User: The target is a bacterial polymerase beta nucleotidyltransferase domain-containing protein.

Target sequence: MSVTEPLKEISARYNLGAVYAFGSRATEVVSQVYGEATSPQFPESDVDIGVQPLPGHRLTAQERVRFSIELEDLLGVGRVDLVVLPEADPFLALDVIRGELLCCADADAQAEDELYVLRRAGDLAPYARERWQLILSGETR

Starting nanobody: QLQLVESGGGLVQAGGSMRLSCAASRNVGSYFMGWHRQAPGKQRELVAKILLDETSYADSVKGRFTISRDNTKNTVYLQMNSLKVEDTAVYYCAAMKIATMKDYWGQGTQVTVSS

Predicted structure:
Amino acid sequence: MSVTEPLKEISARYNLGAVYAFGSRATEVVSQVYGEATSPQFPESDVDIGVQPLPGHRLTAQERVRFSIELEDLLGVGRVDLVVLPEADPFLALDVIRGELLCCADADAQAEDELYVLRRAGDLAPYARERWQLILSGETR
Amino acid sequence: QLQLVESGGGLVQAGGSMRLSCAASRNVGSYFMGWHRQAPGKQRELVAKILLDETSYADSVKGRFTISRDNTKNTVYLQMNSLKVEDTAVYYCAAMKIATMKDYWGQGTQVTVSS
């Protein structure tokens, strides 16, 4: 059973623009969220979750704990390790967006936020930018 | 994993119009989306692509084809007007996750333009 709607409701209550799963369990988590897999429970396993607050919003320490608990209950996992994207160093932020998007409030804003993370990463952006420009031009090189 | 499913293909007379749809199983707002086509005995070629609001087209289809997207339905469209027999091909939806450069492909939908 998909939990995309409950996840969107939780995300909205905490004023989040996007929620990601990243790390080694990202694929498992996104499949569970979309109801695409038989989901054996892993109560002792950690999952890595990244969030992007909406513009002008921040998560307090209490909100981070509460949100993590709500996700643990929703996903049936023992622990959520939470990263808040604006606070992450550029390489950690890149790891988050390289994971799986679980939900977002506005797809265009989410896409622009990912481009910002790529720009902050600097050294990784030239390869993605060059390939992006080639694809936009329609040339094969 | 992310799945792309094309629909809307079929038989159409030259000069006619047709709209292809590509439904994504997950959010693709931050993906580079595109349509490719492969005519019998030819290599697959890029037809149109879109990222955010930026679009680009192969010279052979400029002015006749329009790519668009609907964020609320995770769907990308290819509106094909003034179709020519040369447009006959299997049309494939493709997505590329920018952060990983990983490509995803649909199974294709046949478009046949008869004279």

Every structure, gain, loss and unchanged result here is computed rather than measured.

What does R26W+K49R+D103W do to the nanobody?

Expert: It gives a large predicted loss. The tryptophans remove the charges behind two salt bridges, from CDR1's R26 to target E36 and from CDR3's D103 to target R131. The mutant cannot be placed reliably, and no single replacement can be blamed.

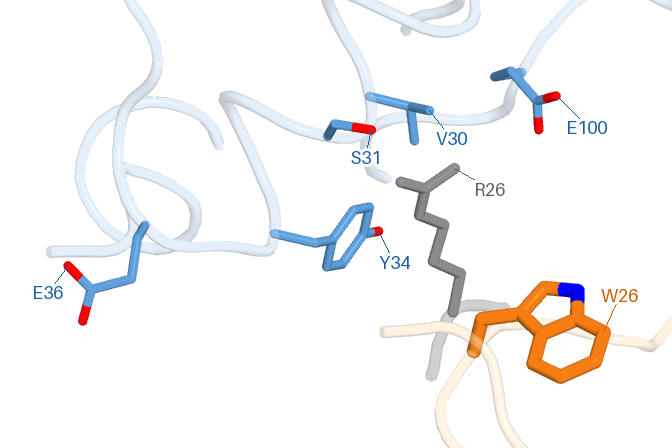
R26W near target V30, Y34 and E36, with the old side chain gray, the new one orange and target residues blue. The close-ups each come from a single predicted structure, whose polar contacts are dashed; the text goes by what most predictions agree on, which may be fewer bonds.

User: What about S30Q+L51F+K97D?

Expert: This is a far poorer predicted binder, with no dependable placement. In the parent, S30 hydrogen-bonds to target E114, L51 meets target W132, and K97 bonds to the backbone of target I97. Aspartate cannot donate that last bond, which may contribute.

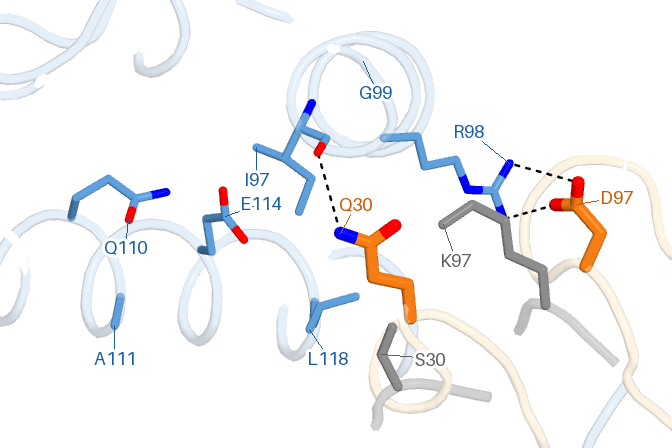
S30Q+K97D near target I97, R98, A111 and E114.

User: And G29S+M96F+K97D?

Expert: The predicted loss is again large, and the new contacts are uncertain. Besides reversing the charge at binder position 97, it enlarges G29 in CDR1 and puts a rigid ring where M96 rests against target R131 and I135.

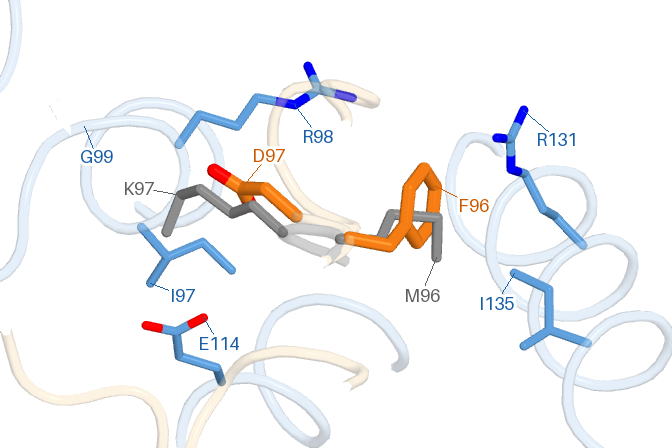
M96F+K97D, overlaid on the parent's pose, near target I97, R131 and I135.

User: How does K49I+I98Y+T100W fare?

Expert: It is a much poorer predicted binder. In the parent's CDR3, I98 grazes target L115, L118 and A128, while T100 leans on target R98. Two bulky aromatics may not fit there, though no trustworthy structure confirms this.

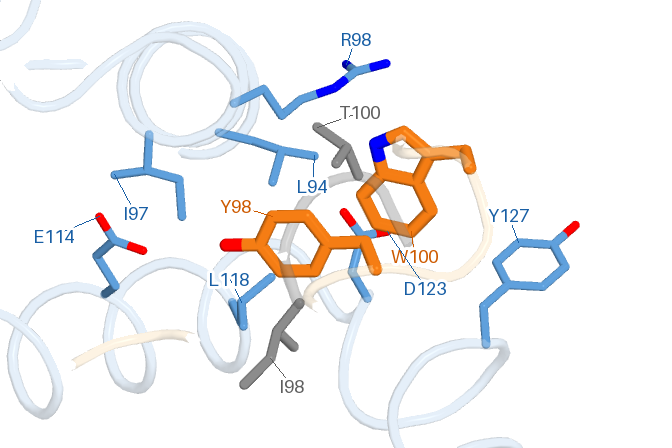
I98Y+T100W near target I97, R98 and L118.

User: What happens with S56Y?

Expert: Predicted binding is essentially unchanged, so the parent stays. S56 in CDR2 only brushes target L136, and tyrosine finds no lasting partner. Binder M101 also loses contact with target A128 and R131, at no evident net cost.

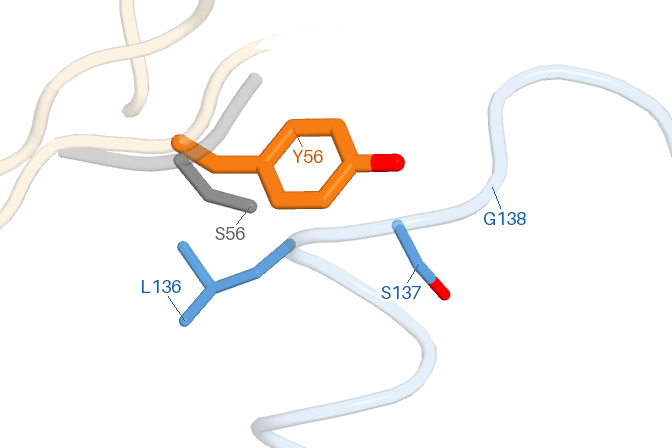
S56Y near target L136, S137 and G138.

User: And L52T+A99L+M101F?

Expert: A large predicted loss follows, with no clear binding arrangement. The parent's L52 touches target A111, M101 touches target A128 and R131, and A99 makes a backbone hydrogen bond to target R98. Leucine might crowd that close approach, but its effect is not isolated.

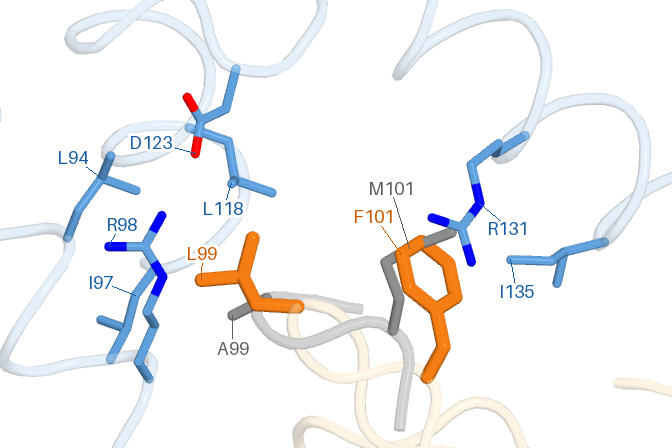
A99L+M101F near target I97, R98 and R131.

User: What does K97V+D103W do?

Expert: It makes a far poorer predicted binder. Valine cannot reproduce lysine's hydrogen bond to the target backbone, nor tryptophan the salt bridge to target R131. Either could matter, but the mutant's contacts are unresolved.

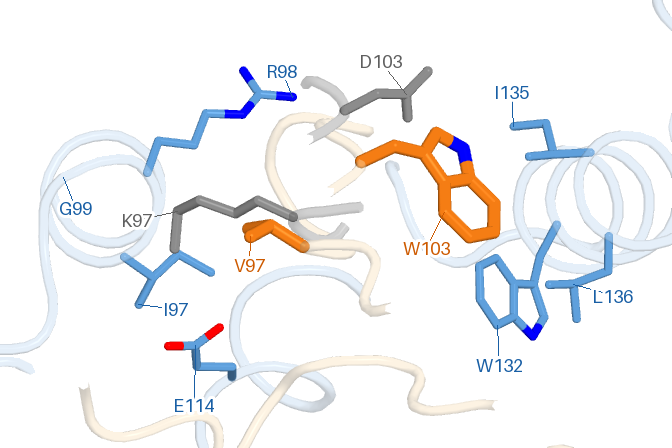
K97V+D103W near target I97, R98, W132 and I135.

User: What about S30A?

Expert: This is a predicted gain, and the mutant becomes the parent. Alanine in CDR1 still sits against target A111 and E114, but gives up serine's hydrogen bond to E114. Perhaps that bond does not repay the cost of stripping water from the hydroxyl.

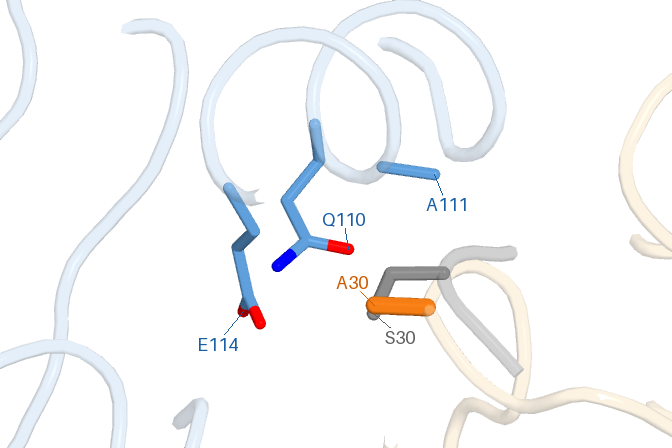
S30A near target Q110, A111 and E114.

User: How does K97R+D103E compare?

Expert: It is a better predicted binder, and both CDR3 replacements carry forward. In the current parent, K97 touches target R98 and bonds to the backbone of target G99. With the nanobody repositioned, R97 bonds to the backbones of both target I97 and G99, as arginine's broad donor group allows. E103 gives up what is by now only faint contact with target R131. Arginine seems the likelier cause, though the two change together.

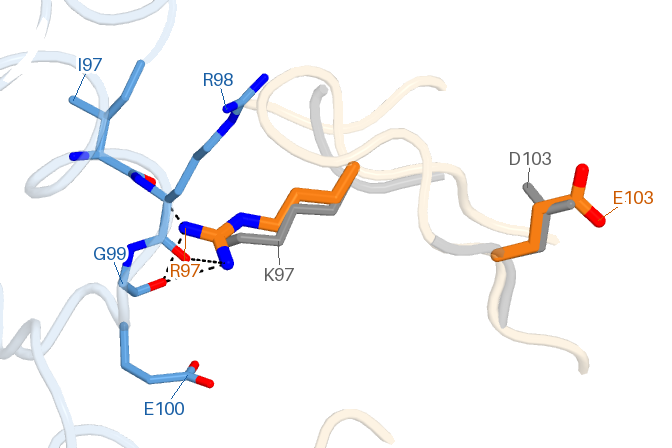
K97R+D103E, with the old binder overlaid on the new pose, near target I97, R98 and G99.

User: And I98L?

Expert: The predicted loss is large. The parent's I98 nestles against target L115 and L118, whereas leucine meets L118 and L124 as the nanobody moves. Both side chains are hydrophobic and equal in size, so the position of the branch probably matters.

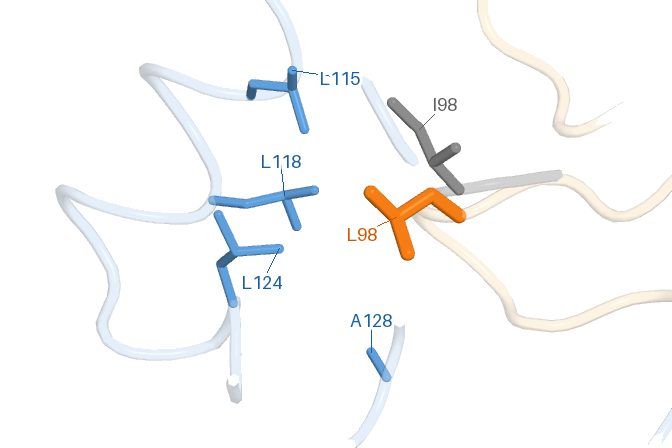
I98L, with the old binder overlaid on the new pose, near target L115, L118 and L124.

User: What about R97A+I98L?

Expert: This is a much poorer predicted binder. Alanine loses arginine's bonds to the target backbone, and L98 keeps target L115 but not L118. In the altered pose, framework R69 loses its salt bridge to target D108, and new contacts with target L136 and A128 apparently fail to compensate.

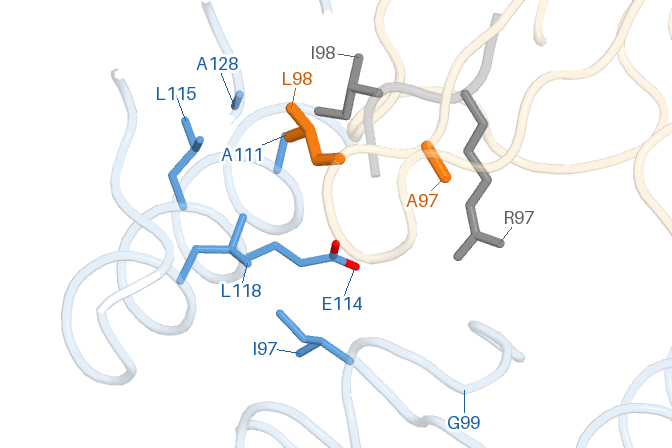
R97A+I98L near target I97, G99, L115 and L118.

User: How does R26K+K49N do?

Expert: It brings a large predicted loss and no reliable structure. R26 lies against target V30 and Y34 while pairing with E36, and lysine keeps the charge but lacks arginine's flat end. Binder K49 has no stable contact in the parent, which points toward R26K without proving it.

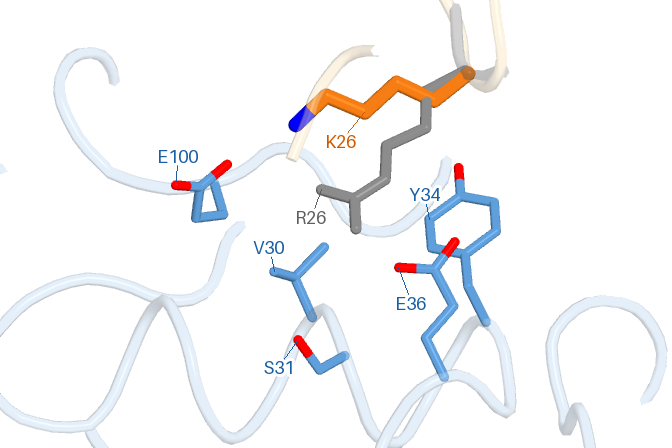
R26K, overlaid on the parent's pose, near target V30, Y34 and E36.

User: And A30S+R97A?

Expert: The mutant is a far poorer predicted binder. Serine adds hydrogen bonds to target Q110 and E114, but alanine lets go of the backbone at target I97 and G99. The nanobody moves, and framework N71 loses its bond to target D108. Serine's new bonds seem a poor exchange.

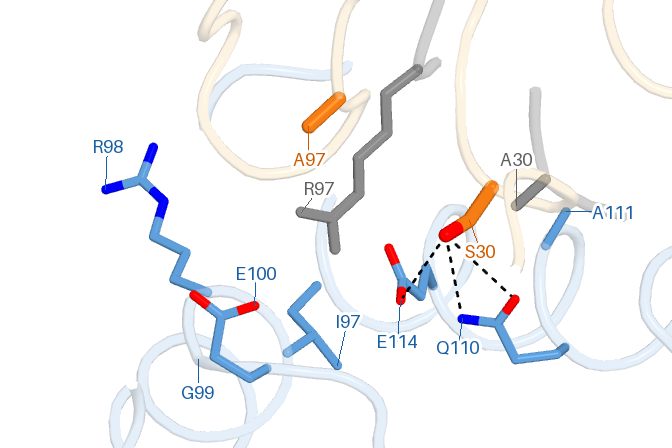
A30S+R97A near target I97, G99, Q110 and E114.

User: What of A30S+R97E?

Expert: That too is a large predicted loss, this time without a credible placement. It undoes the favorable alanine and puts an acid where arginine donates hydrogen bonds. The target's backbone carbonyls probably disfavor glutamate.

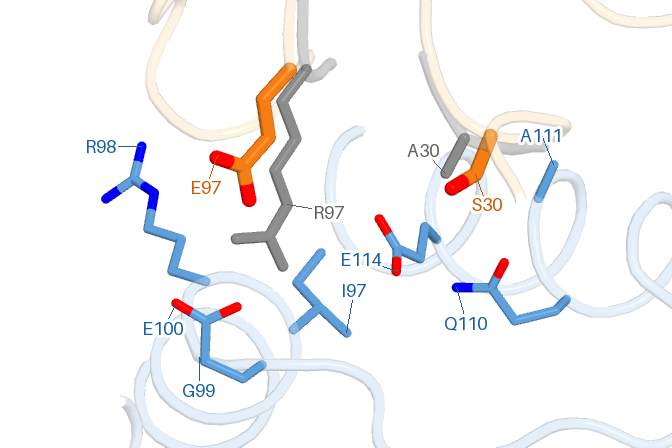
A30S+R97E, overlaid on the parent's pose, near target I97, G99 and E114.

User: What does K49R+T55Y+R97H give?

Expert: It gives a much poorer predicted binder, whose position is uncertain. Neither CDR2 residue steadily engages the target in the parent, so suspicion falls on histidine, which may be too short to make arginine's bonds.

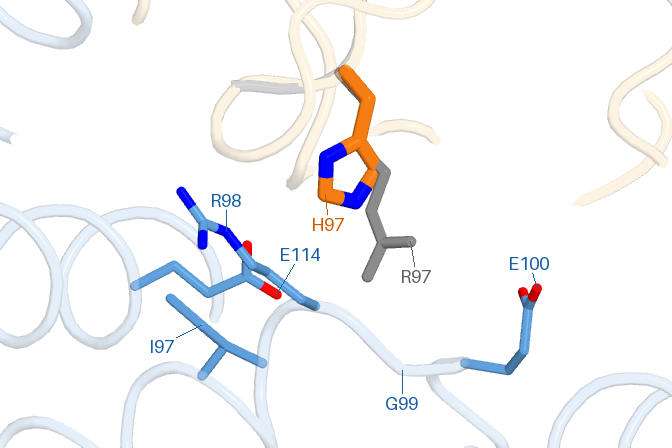
R97H, overlaid on the parent's pose, near target I97, R98 and G99.

User: And E54G+I98L?

Expert: The result is a large predicted loss. Position 54 in CDR2 has no persistent contact before or after. The nanobody moves, and L98 keeps target L115 but loses L118, although binder M96 picks up target I135. This agrees with the result for I98L alone.

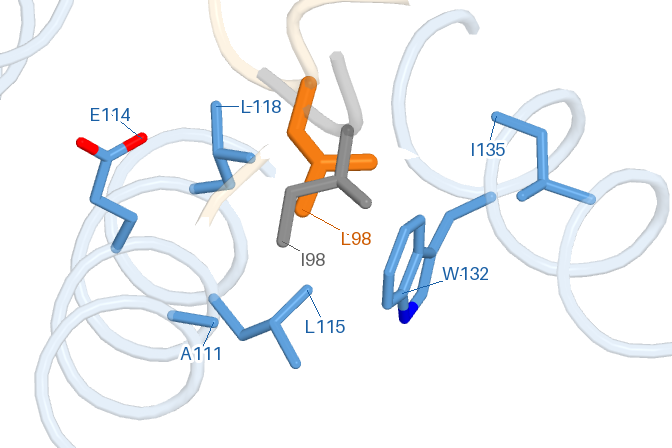
I98L near target L115, L118 and I135.

User: How about L51F+M96L+A99S?

Expert: This is a predicted gain, and all three are kept. F51 in CDR2 reaches target L115 and L96 in CDR3 meets target W132, where neither predecessor holds a steady contact. S99 retains alanine's contacts and adds a hydrogen bond to the backbone of target I97. The nanobody resettles, and its L52 leaves target A111. Added hydrophobic contact and the new bond plausibly help, but their shares cannot be separated.

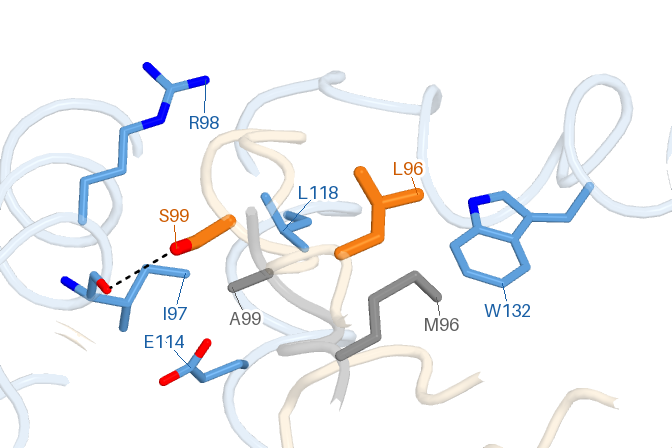
M96L+A99S near target I97, R98 and W132.

User: Which design comes out best, and what does this target want?

Expert: The best carries S30A+L51F+M96L+K97R+A99S+D103E. It is a far better predicted binder than the start, with a confidently modelled interface.

Final sequence: QLQLVESGGGLVQAGGSMRLSCAASRNVGAYFMGWHRQAPGKQRELVAKIFLDETSYADSVKGRFTISRDNTKNTVYLQMNSLKVEDTAVYYCAALRISTMKEYWGQGTQVTVSS

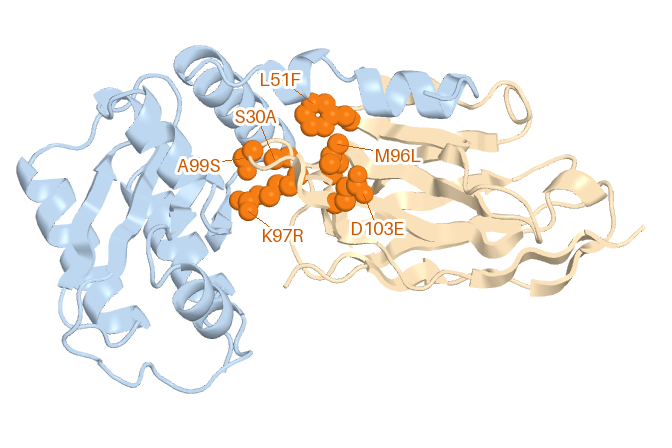
The final complex, with the target pale blue, the binder pale orange and side chains that differ from the start as orange spheres.

The predictions favor a CDR3 that grips the target backbone from I97 to G99, using arginine at binder position 97 and a small residue such as serine at 99. Between them, they favor isoleucine at 98 against target L115 and L118.

In CDR1, they favor alanine at 30 against target A111, and probably arginine at 26 beside target Y34 and E36. The best model also has hydrophobic F51 and L96 covering target L115 and W132, while framework R69 and N71 hold target D108.

The clearest replacement to avoid is I98L, conservative as it looks. Acidic or shorter side chains at binder position 97, added bulk at 98 to 100, and replacements of R26 also accompany large predicted losses, though each appears only in combination with other changes.